# A nanobody at the surface of a DUF4286 protein

The target was a DUF4286 domain-containing protein from Rikenellaceae.

Target sequence: MYIYNTSFMVEAPVHDRWLALVRDKYIPFLKKEGFDRITLSRILSPETAGQLTYSLQVRVAEIPDYQRLDGELFAEYETIASGLFDGQVLHFATLMKVIEE

Starting nanobody, numbered sequentially along the chain: DVQLVESGGGLVQPGGSLRLSCAASGFTFSTRLMGWFRQAPGKEREFIGAINRRGDRAYYAISERGRFTISRDNSKNTLYLQMNSLRPEDTAVYYCAASGKNPLSGNSPRGYAYWGQGTLVTVSS

The predicted pose of the binder on its target:
Amino acid sequence: MYIYNTSFMVEAPVHDRWLALVRDKYIPFLKKEGFDRITLSRILSPETAGQLTYSLQVRVAEIPDYQRLDGELFAEYETIASGLFDGQVLHFATLMKVIEE
Amino acid sequence: DVQLVESGGGLVQPGGSLRLSCAASGFTFSTRLMGWFRQAPGKEREFIGAINRRGDRAYYAISERGRFTISRDNSKNTLYLQMNSLRPEDTAVYYCAASGKNPLSGNSPRGYAYWGQGTLVTVSS
């Protein structure tokens, strides 16, 4: 069991637009592609003024599912987001192996 | 002509410290995400960390948490990497990288348009 985690660092001026894009377009696309174990969370930590951090986690059973998420499916996010945020949203992807739950 | 030139590499004993610098020219430094990567012999380039355009927020690979500090000085067009508590497994060529205009990935080489030639760090046990 694995978790594909994407951390998004979001500047405040684009926050509402970015969140709407993720909730209304990207997450529904992932569900249509067969990924239904999705958690979107805001990271509650001391923040640099004007920046927010989100975690989008997708649970997957097999490495090929991760490879699809990190490749062709994330390319869809990139297409949807292209030119909309002018470098004000950065993402960092991490693969996690579930040890205990 | 975009140029990134790393310096400050060398031989250091385990437990020691090094500060790497990356001098940038040929582009507007203050508008770019900047990152550090390293590559050990026979391995793929590994993300170390990145720092936002303003220099007030840095992002680190989990494995490097607490030992390395990234900073930048936009008035000098220079990126820095402070490395402490060095270990033999930190031996690698260290690369400075600059994003394109609209970066997507912060921790993948795909997110970076320009690369330095690298500086060798050797940690001798």

All structures and changes in binding described here were computed predictions, not measurements.

## CDR1, CDR3 and the target strand around His91

The first trial combined Leu33Trp in the binder's CDR1 with Asn102Lys and Leu104Thr in CDR3, and it strengthened predicted binding. The starting nanobody could not be placed reliably on the target, but this variant settled against a strand. Trp33 lay against target Met9, Gln51 and Leu90. Thr104 also touched Leu90 and hydrogen-bonded to target His91, including backbone to backbone, while Lys102 found no lasting partner. No single mutation could be credited, and the variant with all three became the working design.

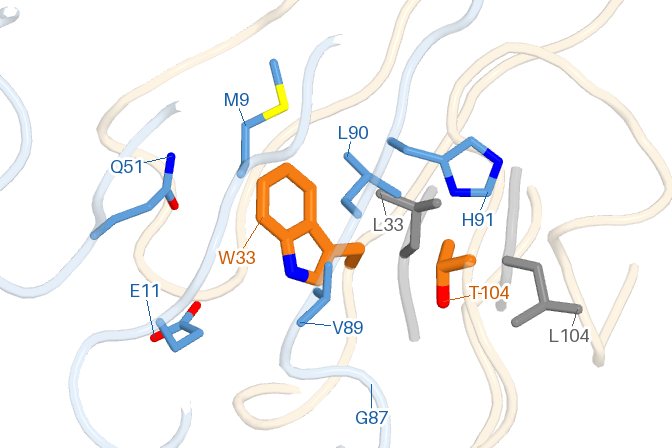
Leu104Thr and Leu33Trp near target Met9, Gln51, Leu90 and His91, with old side chains gray, new ones orange and target residues blue. Throughout, dashed lines are the polar contacts of just the one model drawn; the description keeps to bonds found in a majority of the models.

With Ser105Thr, Asn107Tyr and Arg110Asn, all in CDR3, modelled engagement of the target waned sharply. Ser105 had rested on target His91, Asn107 had touched target Phe92 and hydrogen-bonded to the backbone of Ala93, and Arg110 had formed a salt bridge with target Glu78. The variant had no dependable placement. Added bulk beside the strand and loss of the positive charge were both plausible causes.

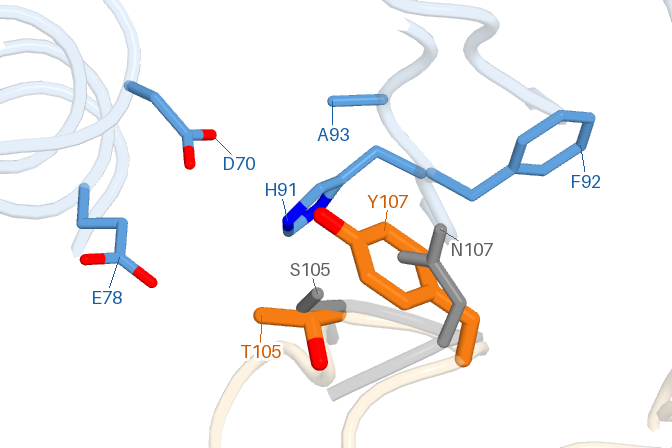
Asn107Tyr and Ser105Thr, with target Glu78, His91, Phe92 and Ala93.

The variant carrying Trp33Phe and Asn107Gly was classed as affinity-lowering in the prediction. Phe33 kept contact with target Leu90 but exchanged Met9 and Gln51 for Gly87, Gln88 and Val89. Gly107 only grazed target His91 and Phe92, and the hydrogen bond to Ala93 disappeared. Losing the asparagine amide may have loosened CDR3, although its effect could not be separated from that of the new ring.

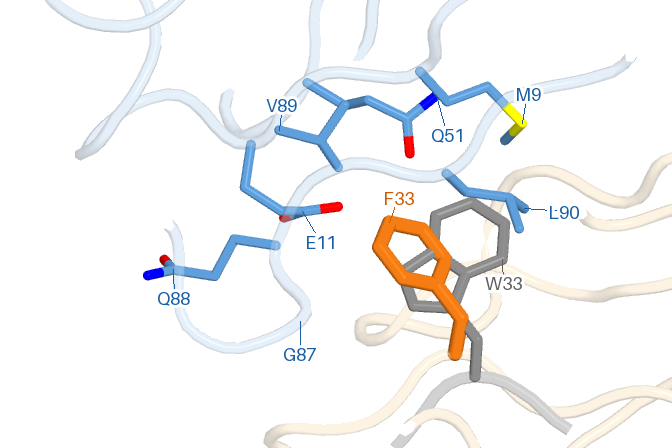
Trp33Phe, with target Met9, Gln51 and Gly87 through Leu90.

Had Trp33Phe, Arg54Asp and Thr104Leu been adopted, the target would be expected to be held more weakly. This set altered the indole that lay on target Met9, reversed the charge of a CDR2 arginine that hydrogen-bonded to the backbone of target Ala49, and restored the original leucine beside target His91. No reliable complex emerged to show which change mattered most.

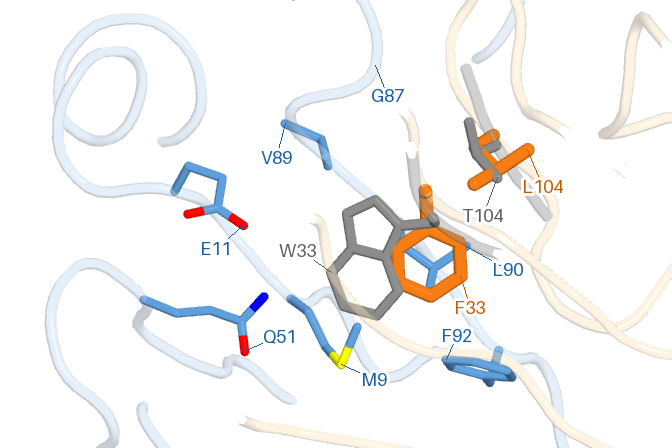
Trp33Phe and Thr104Leu, with target Met9, Gln51, Val89 and Leu90.

## Along the CDR3 loop

Gly111Asp was evaluated alone for its effect on predicted binding, and the call was strongly unfavorable. Gly111 had made no persistent contact with the target, yet the variant lost its defined position. The contacts did not explain this result.

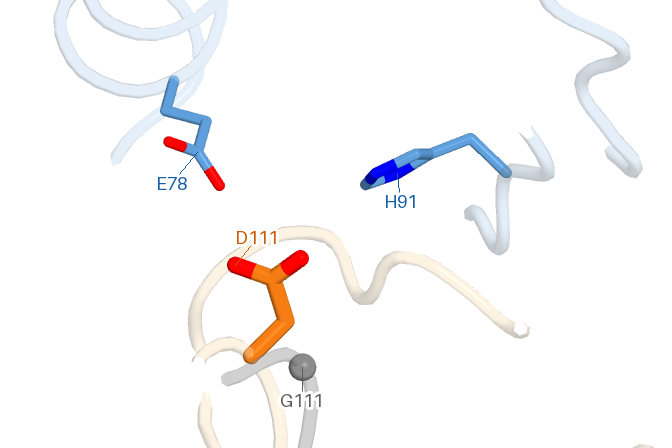
Gly111Asp, with target Glu78 and His91.

Gly106Trp appeared to impair modelled binding severely. The glycine had shared a backbone hydrogen bond with target His91, and with tryptophan there the binder could no longer be positioned with confidence. Such bonds draw two main chains close together, so glycine's small size and flexibility may have suited this spot.

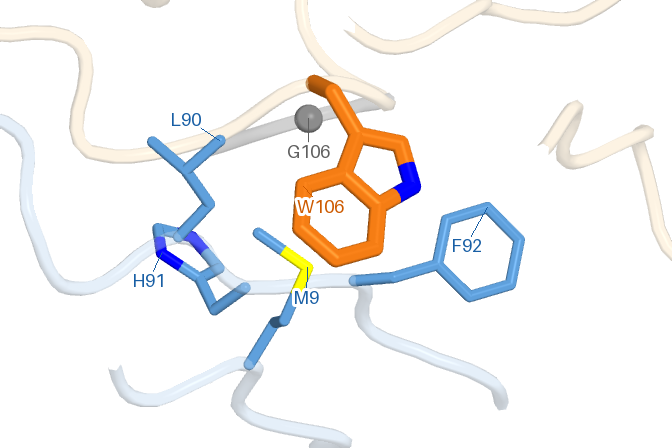
Gly106Trp, with target Met9, Leu90, His91 and Phe92.

Thr104Trp weakened predicted binding. Threonine had combined packing against target Leu90 with hydrogen bonding to His91, whereas the tryptophan variant found no convincing pose. As the only mutation in this trial, it suggested that a compact residue fitted against the strand better than a large aromatic one.

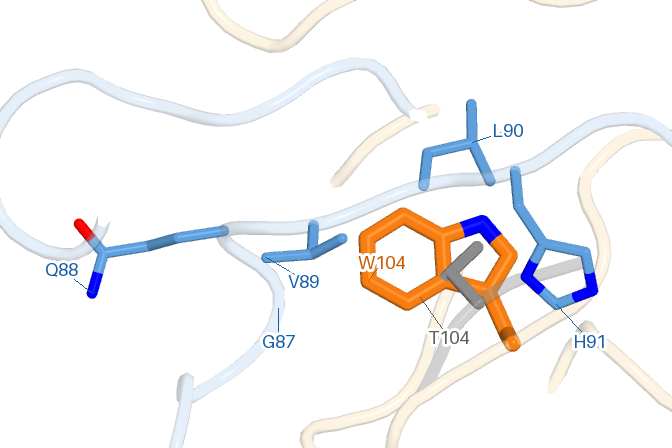
Thr104Trp, with the target segment from Gly87 to His91.

When Pro103Thr, Gly106Ser and Asn107Pro were made together, computed engagement fell steeply. Pro103 had leaned on target Glu78, Ala81 and Ser82, while binder residues 106 and 107 had hydrogen-bonded to the target's backbone at His91 and Ala93. The variant's placement was uncertain. Proline restricts the main chain and lacks an amide hydrogen, so removing one and adding another could have reshaped the loop, as could losing the glycine.

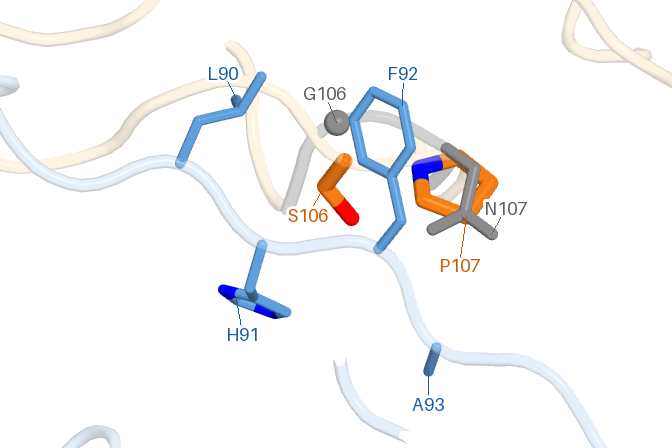
Asn107Pro and Gly106Ser, laid onto the earlier design's pose, with target Leu90 through Ala93.

## Around target Gly87 and Leu90

Variant Trp33Val was predicted to be affinity-enhancing. Valine gave up the tryptophan's contacts with target Met9 and Gln51, retained Leu90 and picked up Gly87. Elsewhere, binder Lys101 gained a backbone hydrogen bond with target Gly83. A short, branched hydrophobic side chain apparently sufficed against Leu90 and may have let the neighboring loop settle closer. Val33 was carried into the working design.

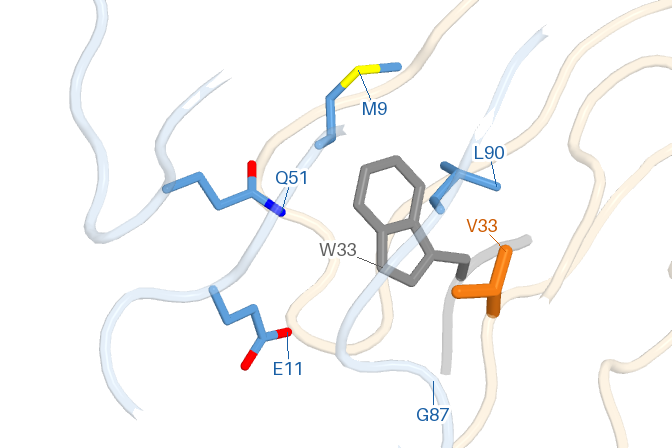
Trp33Val, with target Met9, Gln51, Gly87 and Leu90.

Adopting Ser99Leu in CDR3 would have left the target held far more weakly, according to the prediction. Serine had no regular target contact, and leucine merely brushed target Leu90. Binder Arg57 and Ser105 gained hydrogen bonds to target Thr53 and His91, respectively. However, Val33 lost target Gly87, Lys101 lost its bond to target Gly83, and Thr104 came away from target Leu90. The larger side chain probably disturbed its neighbors while offering little itself.

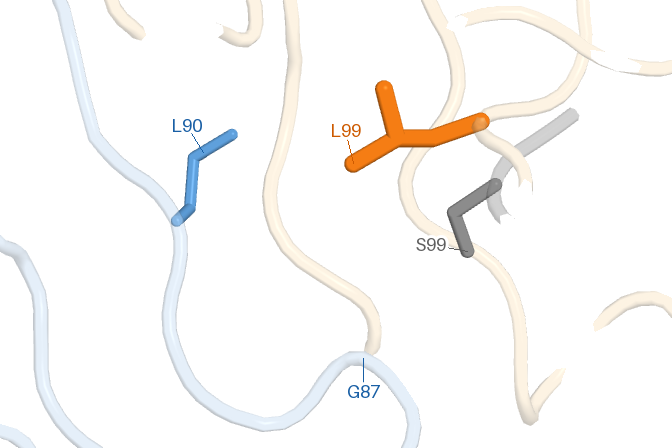
Ser99Leu, with target Gly87 and Leu90.

## CDR2 and the surface around target Met9

Arg57Met in CDR2 appeared to impair predicted binding greatly. Arginine had formed a salt bridge with target Glu47, while methionine lay against target Met9, Thr48 and Gln51. Nearby, binder Tyr59 lost its packing on target Met9 and Leu90 and its hydrogen bond to Gln51. In this setting, the new packing seemingly could not repay the lost charge pair and the disturbance to the tyrosine.

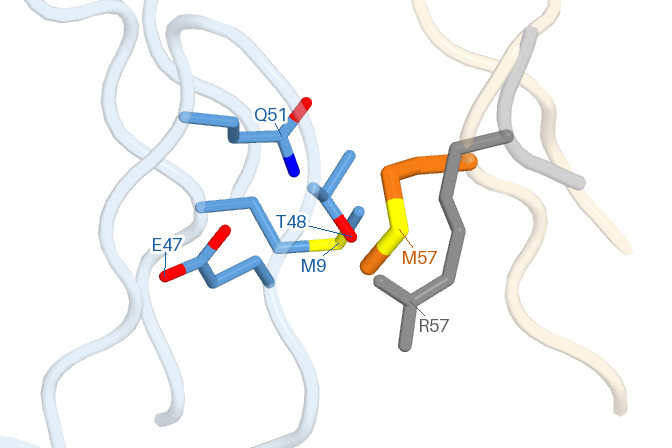
Arg57Met, with target Met9, Glu47, Thr48 and Gln51.

Asn52Ser and Tyr59Phe were assessed together, and the computed effect on binding was highly unfavorable. Binder residue 52 only skimmed target Gln51 in either form. Phe59 still touched target Met9 and Phe92, but lacked the tyrosine's contact with Leu90 and hydrogen bond to Gln51. This pointed to the missing hydroxyl, without excluding a contribution from Ser52.

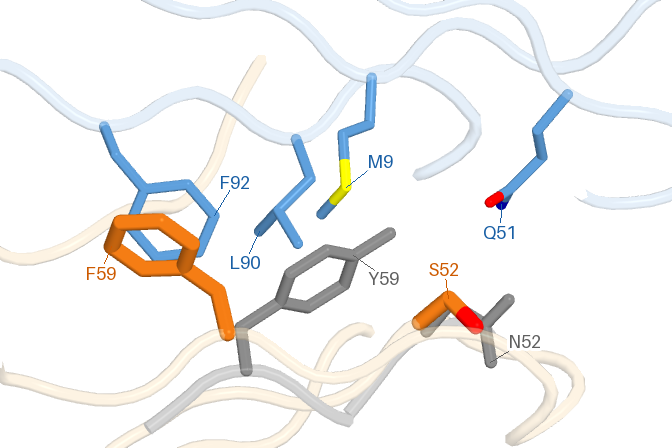
Tyr59Phe and Asn52Ser, with target Met9, Gln51, Leu90 and Phe92.

## The loops across the target's strands and helix

Arg57Val with Thr104Gln weakened modelled binding substantially, and no trustworthy pose remained. Valine could not reproduce the salt bridge to target Glu47. Glutamine, although polar like threonine, is longer and more flexible, and may have fitted poorly beside target Leu90 and His91. Either mutation could have been responsible.

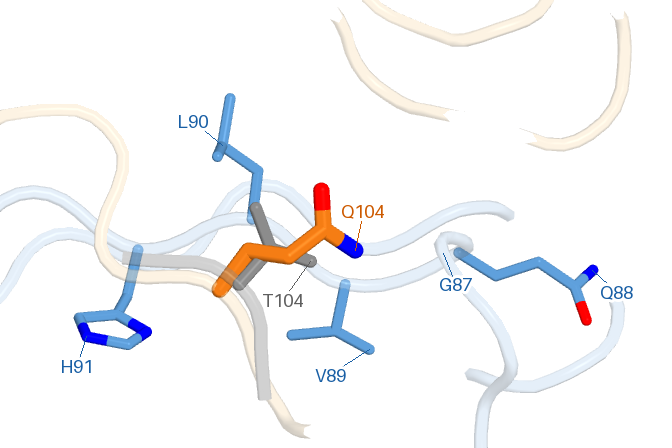
Thr104Gln, with target Gly87 through His91.

Predicted engagement by the variant with Arg57His and Gly106Tyr waned. His57 lost the salt bridge to target Glu47 and scarcely reached Gln51. Tyr106 preserved the backbone bond with target His91 and packed against Met9, Leu90, His91 and Phe92, and binder Arg53 gained a hydrogen bond to target Gln88. Yet binder Phe47 and Tyr59 both lost target Phe92, and Thr104 lost target Leu90. A ring could thus be accommodated at position 106, but perhaps only by taking surface that other binder residues already used.

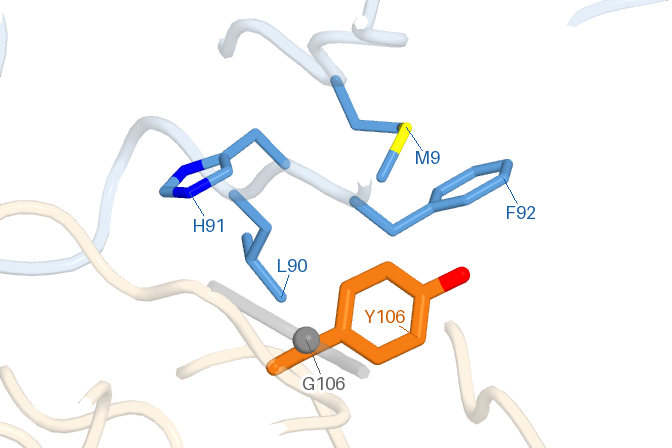
Gly106Tyr, with target Met9, Leu90, His91 and Phe92.

Variant Ser105Tyr was computed to be strongly affinity-lowering. Serine had sat against target His91, whereas tyrosine reached target Gly87 and hydrogen-bonded to His91 through its backbone. These reasonable-looking contacts did not account for so large a decline.

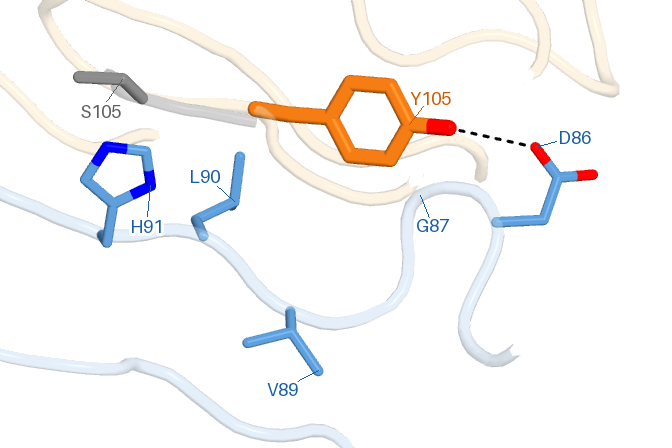
Ser105Tyr, with target Asp86, Gly87, Val89, Leu90 and His91.

With Arg57Met and Gly111Asp combined, the target was expected to be held more tightly. The binder shifted its pose, and Met57, in place of the salt bridge to target Glu47, lay on a hydrophobic patch of Met9, Val10 and Leu90. Binder Asn52 gained a hydrogen bond to target Glu11 and packing on Leu90. Binder Arg53 traded a salt bridge with target Glu11 for a hydrogen bond to the backbone of Asp86, and binder Tyr59 let go of target Gln51 and Leu90.

Asp111, unlike the glycine it replaced, came near target Glu78, a pairing of like charges that offered no obvious benefit. Each mutation had done much harm alone, although Gly111Asp had been tried while Trp33 was still present. Their joint success probably depended on the new pose, which gave methionine a more nonpolar setting. Both entered the working design.

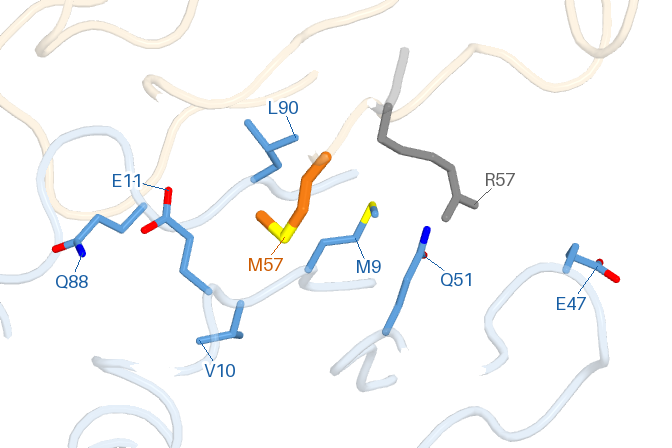
Arg57Met, with target Met9, Val10, Glu11, Glu47 and Leu90.

Val33Tyr and Tyr59Asp together appeared to impair predicted binding badly. Val33 had fitted against target Gly87 and Leu90, and Tyr59 had covered target Ser7, Met9 and Phe92. The variant could not be located reliably on the target. Crowding at position 33 was one possible cause, and replacing a ring with a charge on a largely nonpolar surface was another.

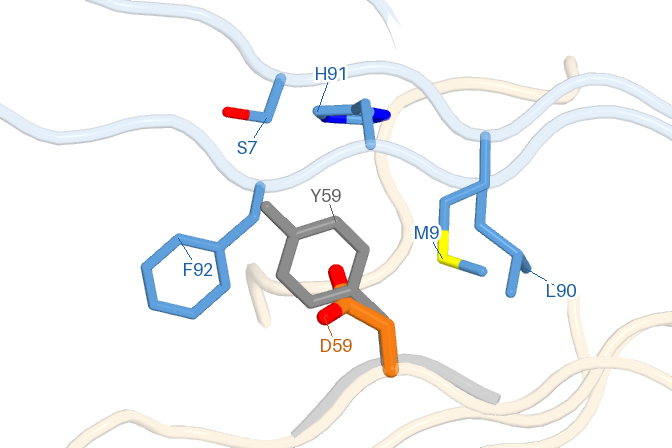
Tyr59Asp, laid onto the earlier design's pose, with target Ser7, Met9 and Phe92.

Arg54Ala, Lys101Arg and Thr104Leu were evaluated as a set, and the prediction for binding was very unfavorable. Arg54 had formed a salt bridge with target Glu11, and Lys101 had rested on target Asp86. Thr104 had nestled among target Phe74, Tyr77, Val89 and His91, hydrogen-bonding to His91 and the backbone of Val89. The variant had no well-defined pose. Alanine removed a charge and leucine a hydroxyl, both plausible costs, but the three mutations were not separated.

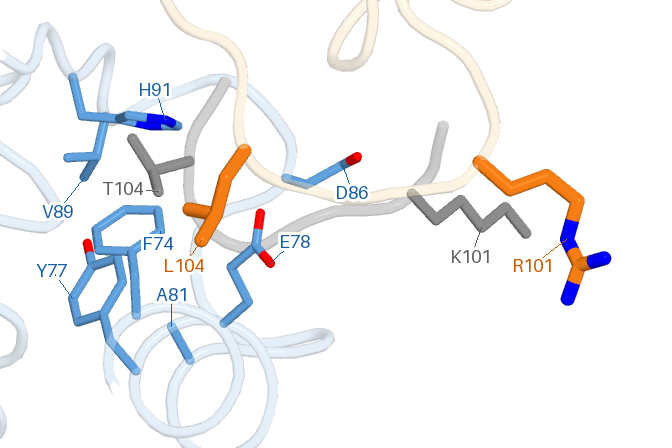
Thr104Leu and Lys101Arg, with target Phe74, Tyr77, Asp86, Val89 and His91.

## The whole interface

The best design carried Leu33Val, Arg57Met, Asn102Lys, Leu104Thr and Gly111Asp. Its predicted binding was far better than that of the starting nanobody, and its interface was modelled with moderate confidence.

Final sequence: DVQLVESGGGLVQPGGSLRLSCAASGFTFSTRVMGWFRQAPGKEREFIGAINRRGDMAYYAISERGRFTISRDNSKNTLYLQMNSLRPEDTAVYYCAASGKKPTSGNSPRDYAYWGQGTLVTVSS

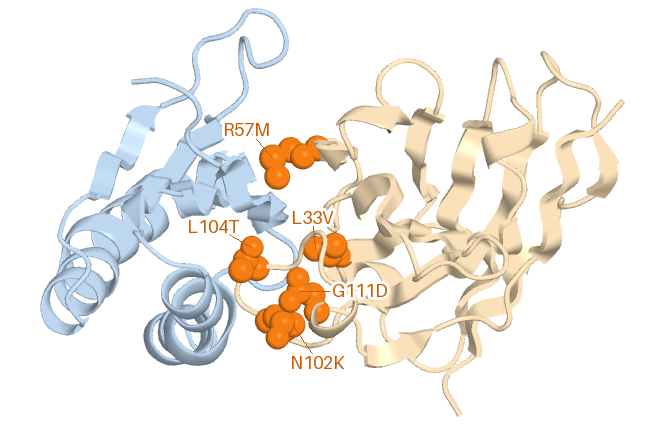
The final complex, with the target pale blue, the binder pale orange and side chains that differ from the start as orange spheres.

The predictions favored a binder that laid its CDR3 backbone along the target strand from Val89 to Ala93. That stretch did best with glycine at 106 and compact polar residues around it: Thr104, whose hydroxyl can hydrogen-bond in a tight space, Ser105 and Asn107. Beside them, binder Pro103 met the target helix at Tyr77, Glu78 and Ala81.

The target's hydrophobic surface at Met9, Leu90 and Phe92 was best covered by a small branched residue at binder position 33, tyrosine at 59 and framework Phe47. Methionine at 57 was favored only in company with Asp111. Around this core, the binder's positive Arg54, Arg65, Lys102 and Arg110 paired with target Glu11, Glu47, Glu78 and Asp70, respectively, although none of these pairs was tested in isolation.

The predictions disfavored bulky side chains at binder positions 99, 104, 105 and 106, even when they added contacts, as well as combinations that replaced Tyr59 or Asn107. Overall, they favored close backbone pairing and modest hydrophobic side chains over sheer size.